The surface this nanobody covered, on a Streptococcus minor capsid protein, was a patch of strands and loops, where a tyrosine and several hydrophobic side chains lay among aspartates. Every structure and outcome here came from computer prediction, and none from a laboratory measurement.

The target sequence: MIDKRMLVDTAIIKKRIGIDEWGKETFGGDLYIDPCRFDESTSHVQSQKSGKSKNRTDQFAGVLYIDTDYCNFEIDRSYIDGKLIVDNQEYIIVKIIPNRHPISKRILTYEIEVI

The starting nanobody: EVQLVESGGGVVQPGGSLRLSCAASGFLFRNSPLYWYRQAAGIERELIASIGDGDILKYVDSVKGRFTISRDNSENTMYLQMNSLRAEDTGLYYCAKPQSGYIVDVDNPPLEFLVWGQGTLVTVSS

Backbone model:
């Protein structure tokens, strides 16, 4: 459960569904979330790249937080490598963390890490 | 509470112009996909214009070049500028947005997964 005052964003999440004839990835299965919370990762954004030694594995661009009060759809691992769109910026989904109620086991929130 | 309120409908002669407004509240307007639909008597609501992902604008062929969809995020208002109006443009005009947390095709959403305004009547007659 996320404090409503922190939910100031809107997101569209798309599943990767295929590759077109040009070898370009195609996306669909649009999931619209309003409201939600997107936090950019300042430590990852500021990581230096000397061109070689480090930066790709340390560079999460941010985390999307979804309260299931605003999302009736169960987001599973098939959305990994999918697209996140927030504030007209596109990101690739790399990790999906469902957070469950300790007794009922119902999913209360998702944390979705993107690059 | 999500609210969408259309205004600006009226009676106009063929060849005339109208500008419709959709005042919105209760959601994060600036990032929402937004739609205009119209409904003539005796037929289903028809998608005519949309603002989709990345603010990409789309129009049905029958209105391309005559209608322009836009939005003003500072006023939480979407517009439909309708020029060169024809008798077949007569009908109720609705604005709409998708419900949160459902899978939809943002470019052609199922009607049951949309939140609707009340509609504004446009009559094109001499």
């Amino acid at each position: 459960m996320i404090d409503k005052r922190m939910l100031v964003d809107t997101a569209i999440i798309k599943k990767r569904i295929g590759i077109d004839e040009w070898g370009k990835e195609t996306f669909g299965g649009d999931l619209y979330i309003d409201p939600c919370r997107f936090d950019e990762s300042t430590s990852h954004v500021q990581s230096q790249k000397s061109g070689k030694s480090k930066n790709r594995t340390d560079q999460f661009a941010g985390v999307l937080y979804i309260d299931t009060d605003y999302c009736n759809f169960e987001i599973d691992r098939s959305y990994i490598d999918g697209k996140l769109i927030v504030d007209n910026q596109e990101y690739i989904i790399v990790k999906i963390i469902p957070n469950r109620h300790p007794i009922s086991k119902r999913i209360l929130t998702y944390e979705i890490e993107v690059i | 509470e999500v609210q969408l309120v259309e205004s600006g409908g009226g009676v106009v002669q063929p060849g005339g112009s109208l500008r419709l407004s959709c005042a919105a509240s209760g959601f994060l307007f600036r990032n929402s996909p937004l739609y205009w639909y119209r409904q003539a008597a005796g037929i289903e609501r028809e998608l005519i214009a949309s603002i989709g992902d990345g603010d990409i604008l789309k129009y049905v062929d029958s209105v391309k070049g005559r209608f322009t969809i836009s939005r003003d995020n500072s006023e939480n208002t979407m517009y439909l500028q309708m020029n060169s109006l024809r008798a077949e443009d007569t009908g109720l005009y609705y604005c709409a947005k998708p419900q949160s947390g459902y899978i939809v095709d943002v470019d052609n959403p199922p009607l049951e997964f949309l939140v609707w305004g009340q509609g504004t009547l446009v009559t094109v007659s001499s």

Residues are numbered sequentially along each chain, not by an antibody scheme. Each round mutated the best binder so far, which we'll call the reference.

## Round 1: positions 32 and 103

Ser32→Leu with Ile103→Asn ranked lower than the start. In CDR1, Ser32 had hydrogen-bonded to the target's Tyr32, while Ile103 in CDR3 had rested against target Gly29, Leu31 and Phe73. The variant could not be placed reliably, but losing either the hydroxyl or the hydrophobic contact could have hurt.

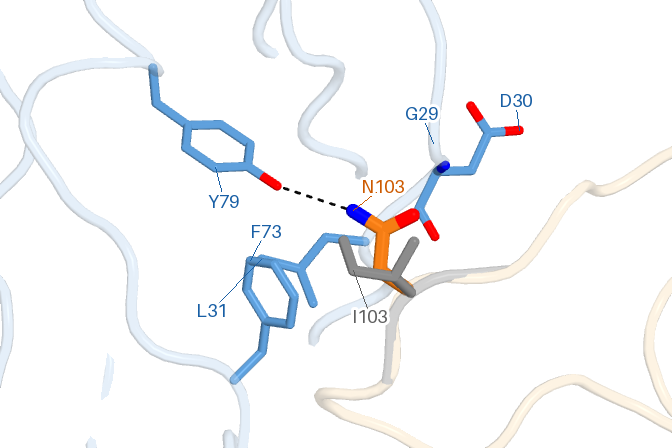
Ile103→Asn near target Gly29, Leu31 and Phe73, with the old side chain gray, the new one orange and target residues blue. The close-ups each come from a single predicted structure, whose polar contacts are dashed; only those that persist from model to model count as bonds in the text.

## Round 2: position 33

Pro33→Leu, in CDR1, gave a better predicted binder and became the reference. Leucine kept proline's contact with target Tyr32 and added a backbone hydrogen bond to it, plausibly because leucine has the amide hydrogen that proline lacks. Meanwhile, binder Ser32 lost its hydrogen bond, and binder Asp53 traded a salt bridge with target Lys14 for bonds to the backbone of target Asp87 and Asn88.

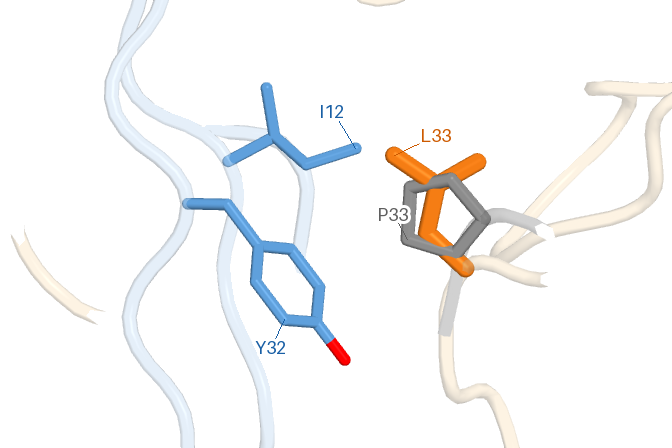
Pro33→Leu beside target Ile12 and Tyr32.

## Round 3: positions 31 and 101

Asn31→Thr with Gly101→Leu scored far below the reference. Asn31 in CDR1 had made a backbone hydrogen bond to target Thr10, and Gly101 in CDR3 had bonded, backbone to backbone, with target Tyr32, Asn72 and Phe73. No dependable complex emerged, though so close an approach probably left little room for leucine.

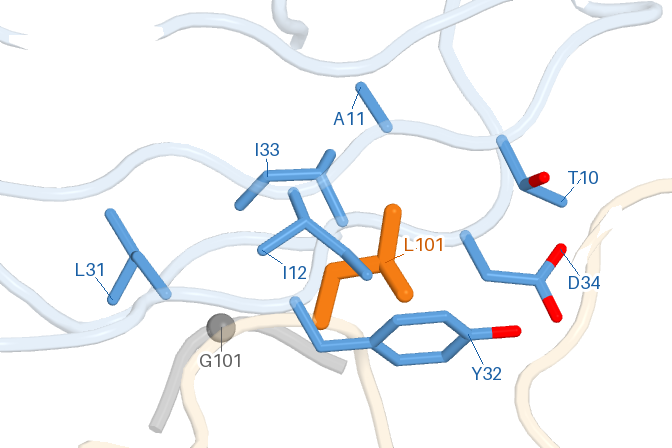
Gly101→Leu laid onto the reference pose, near target Leu31, Tyr32 and Ile33.

## Round 4: positions 101 and 103

Gly101→Ile with Ile103→Tyr was predicted to bind far worse, and its placement was uncertain. Both mutations added bulk where CDR3 had lain against target Leu31, Tyr32 and Phe73. That again suggested a need for glycine, although position 101 was never changed alone.

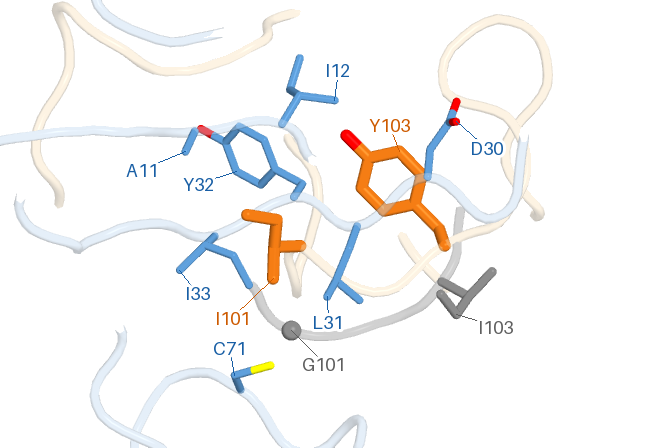
Gly101→Ile and Ile103→Tyr laid onto the reference pose, near target Asp30, Leu31 and Tyr32.

## Round 5: positions 28 and 56

Leu28→Glu with Ile56→Met ranked far higher, and both were carried forward. Leu28 in CDR1 had touched target Val8 and Asp9, whereas glutamate found no steady partner. In CDR2, Met56 only grazed target Ile12, as isoleucine had, so neither site explained the gain.

The binder did shift: its Lys58 formed a salt bridge with target Asp30, its Asn31 bonded to target Asp87, and its Asp53 met target Ile85, while its Ser100 released target Asp34 and Tyr70. That rearrangement may have helped, but neither mutation could be credited alone.

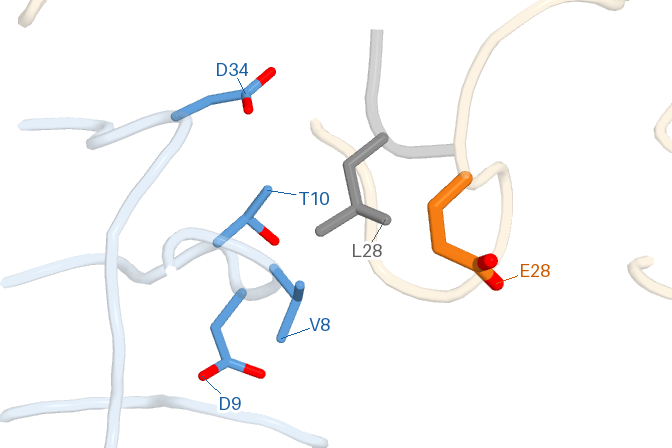
Leu28→Glu beside target Val8 and Asp9.

## Round 6: position 54

Gly54→Asp, in CDR2, made a far poorer predicted binder. Glycine had skimmed target Ile85 and Asn88, and aspartate made a backbone hydrogen bond to the latter. However, the binder moved and, despite other new contacts, lost those gained in the previous round. Extra negative charge near target Asp87 may have been unfavorable.

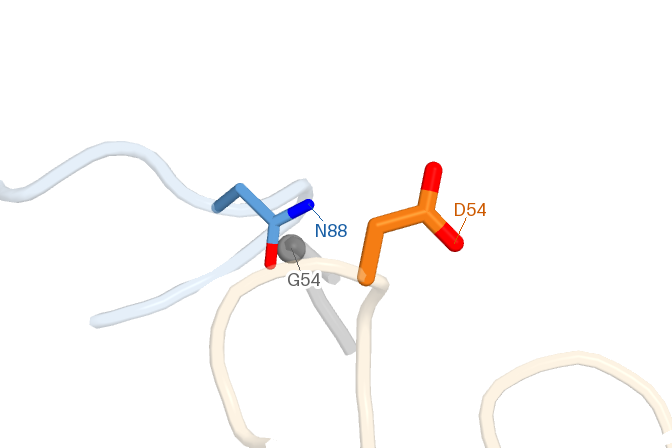
Gly54→Asp beside target Asn88, with the reference laid onto the new pose.

## Round 7: position 98

Pro98→Leu scored far below the reference. This CDR3 proline had leaned on target Tyr32, and the leucine variant had no trustworthy arrangement to inspect. Perhaps the rigid ring had steadied the loop in this particular sequence.

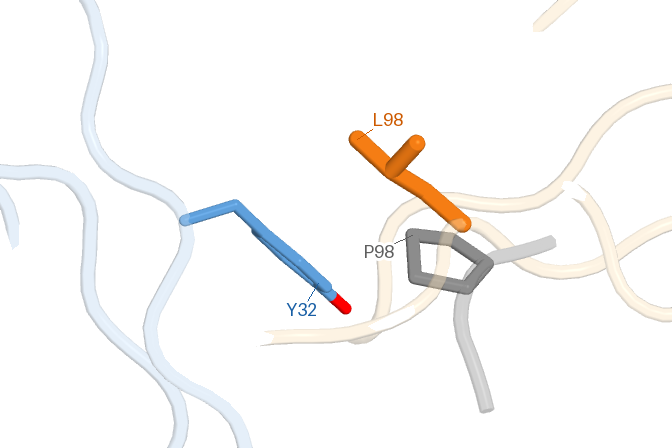
Pro98→Leu beside target Tyr32.

## Round 8: positions 28 and 98

Glu28→Leu with Pro98→Leu was predicted to bind better and became the reference. Leu28 regained target Val8, and Leu98 lay against target Tyr32. As the binder shifted, its Ser32 bonded to target Asp34 and its Ser100 to the backbone of target Tyr32, while some contacts around target Asp87 disappeared.

Notice that this variant differed from the previous round's only at position 28. With Leu98 present, leucine there was strongly favored over glutamate, possibly because it offered a hydrophobic anchor and avoided a negative charge near target Asp9.

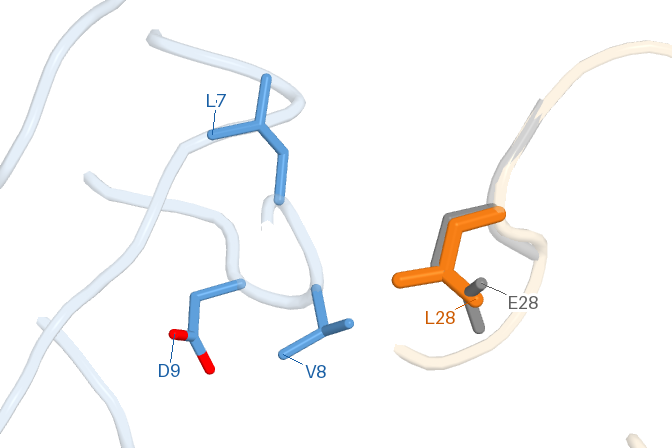
Glu28→Leu near target Leu7, Val8 and Asp9, with the earlier binder laid onto the new pose.

## Round 9: positions 31 and 100

Asn31→Ile with Ser100→Asp ranked far lower, with no reliable placement. Asn31 had only brushed the target, but Ser100 had hydrogen-bonded to the backbone of target Tyr32, Asp34 and Tyr70. A carboxylate beside target Asp34 seemed the likelier problem, though the pairing left that unproven.

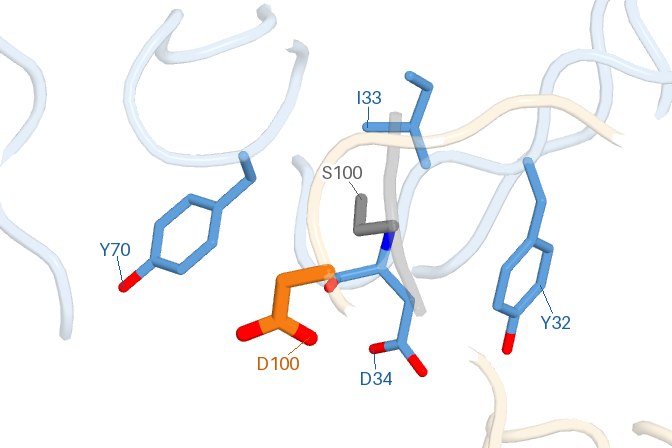
Ser100→Asp laid onto the reference pose, near target Tyr32, Asp34 and Tyr70.

## Round 10: position 53

Asp53→Leu scored about level with the reference and was not kept. This CDR2 aspartate had bonded to the backbone of target Asp87 while sitting near its negative charge. Leucine instead touched target Thr10, Ile12 and Ile85, so nonpolar contact and relief from repulsion may have offset the lost bond.

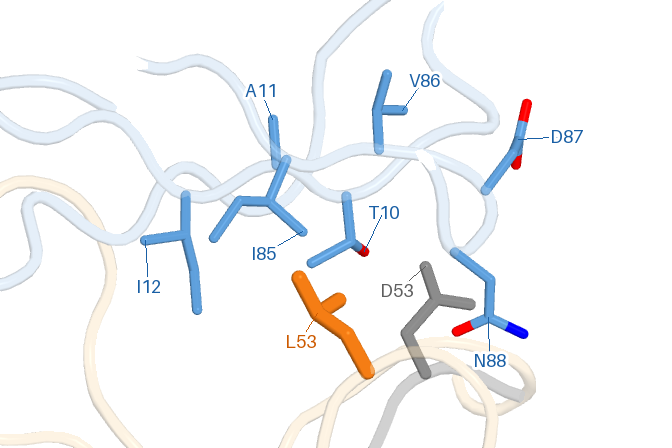
Asp53→Leu among target Thr10, Ile12, Ile85 and Asp87.

## Round 11: positions 100 and 103

Ser100→Pro with Ile103→Trp produced a far poorer predicted binder, whose position was unresolved. Proline removed serine's means of donating hydrogen bonds to the target backbone, and tryptophan may have been too large for isoleucine's place beside target Leu31 and Phe73. Either could have been responsible.

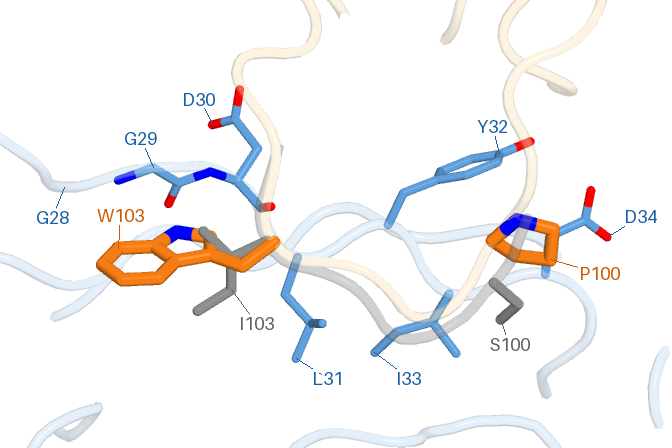
Ser100→Pro and Ile103→Trp along the target stretch from Gly28 to Asp34.

## Round 12: positions 33 and 103

Leu33→Phe with Ile103→Met was predicted to bind far worse. Phenylalanine touched target Ile12 and Tyr32 but lacked leucine's backbone hydrogen bond. Methionine kept isoleucine's partners and added target Asp30. The missing bond or methionine's flexibility may have mattered, but the contacts did not explain so large a drop.

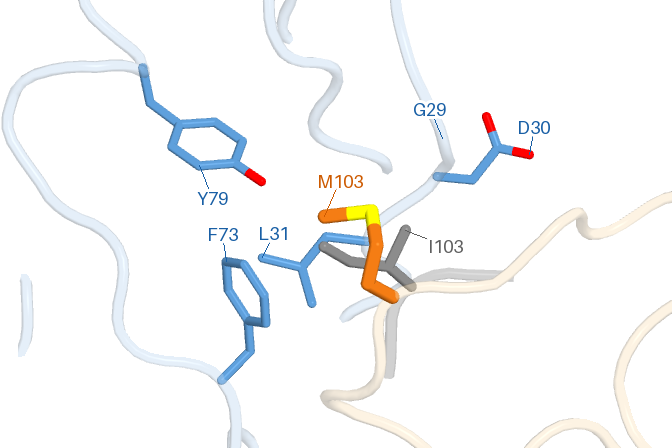
Ile103→Met near target Gly29, Asp30, Leu31 and Phe73.

## Round 13: positions 32 and 103

Ser32→Gln with Ile103→Glu scored below the reference. Glutamine preserved the hydrogen bond to target Asp34 and reached target Thr10. Glutamate bonded to target Tyr79 but lost isoleucine's contact with target Leu31. Placing a charge in that hydrophobic patch may have cost more than the new bond returned.

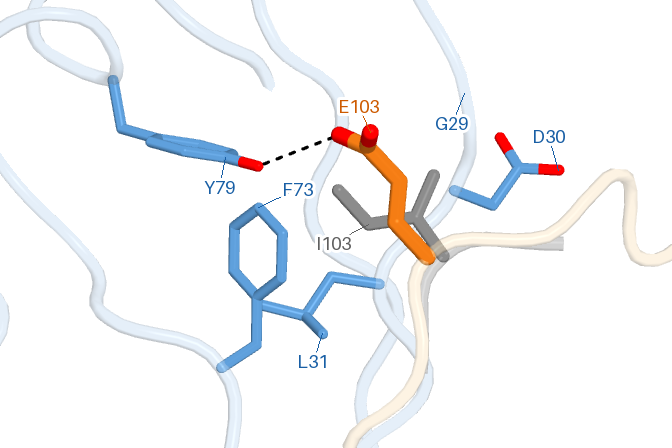
Ile103→Glu near target Leu31, Phe73 and Tyr79.

## Round 14: position 97

Lys97→Ser, in CDR3, ranked about the same, and the reference stood. Lysine's salt bridge with target Asp34 vanished, and serine made no lasting contact. Either the bridge contributed little, or new hydrogen bonds from binder Asp53 and Tyr102 to the target backbone compensated.

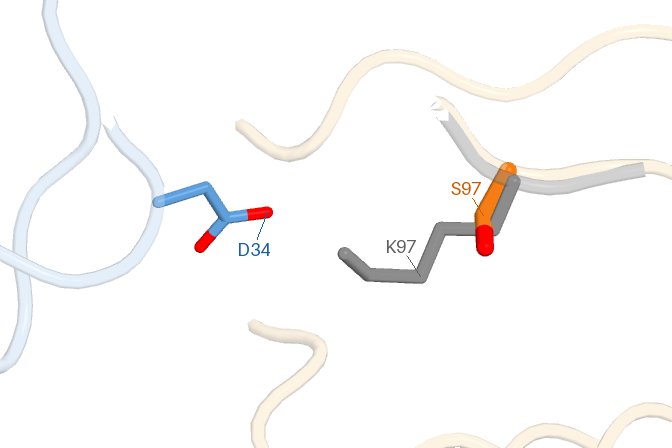
Lys97→Ser beside target Asp34.

## Round 15: positions 53 and 105

Asp53→Asn with Asp105→Ile ranked far lower. These binder aspartates, in CDR2 and CDR3, had sat near target Asp87 and Asp30 respectively, so removing their charges might have eased repulsion. Yet the variant gave no credible complex, and the earlier contacts offered no clear reason.

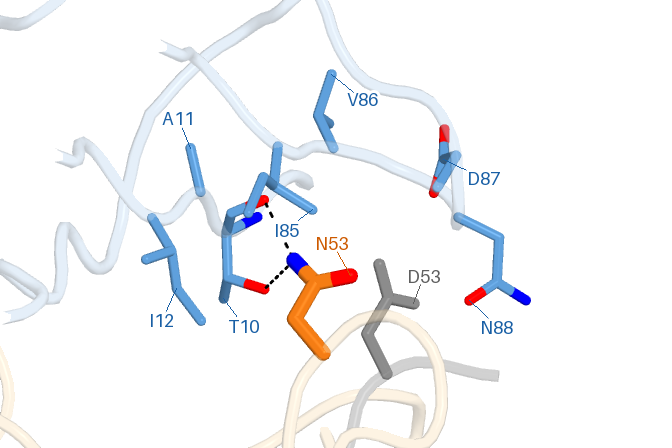
Asp53→Asn near target Ile85, Asp87 and Asn88.

## What the predictions favored

The best design came from round 8 and ranked far higher than the start, differing from it by Pro33→Leu, Ile56→Met and Pro98→Leu.

Its sequence: EVQLVESGGGVVQPGGSLRLSCAASGFLFRNSLLYWYRQAAGIERELIASIGDGDMLKYVDSVKGRFTISRDNSENTMYLQMNSLRAEDTGLYYCAKLQSGYIVDVDNPPLEFLVWGQGTLVTVSS

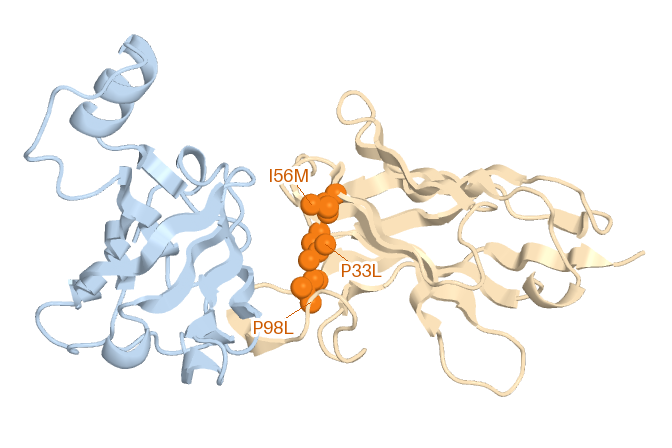
The whole final complex, with the target pale blue, the binder pale orange and side chains that differ from the start as orange spheres.

CDR3 carried most of the modelled interface, with Gly101 and Val104 pairing with the backbone of target Tyr32 and Asp30, and Val106 covering target Ile12. Here the predictions favored a small hydrogen-bonding serine at binder position 100, glycine at 101, and isoleucine at 103 against target Leu31 and Phe73, although that evidence came from paired mutations.

Around target Tyr32, they favored leucine at binder position 33 with its backbone bond, and accepted leucine at 98 when 28 was also leucine. Binder position 53 tolerated aspartate or leucine, and 97 lysine or serine. The binder changes they argued against were bulk at 101, proline at 100, polar or aromatic replacements at 103, and new acidic side chains at 54 or 100, close to this target's own aspartates.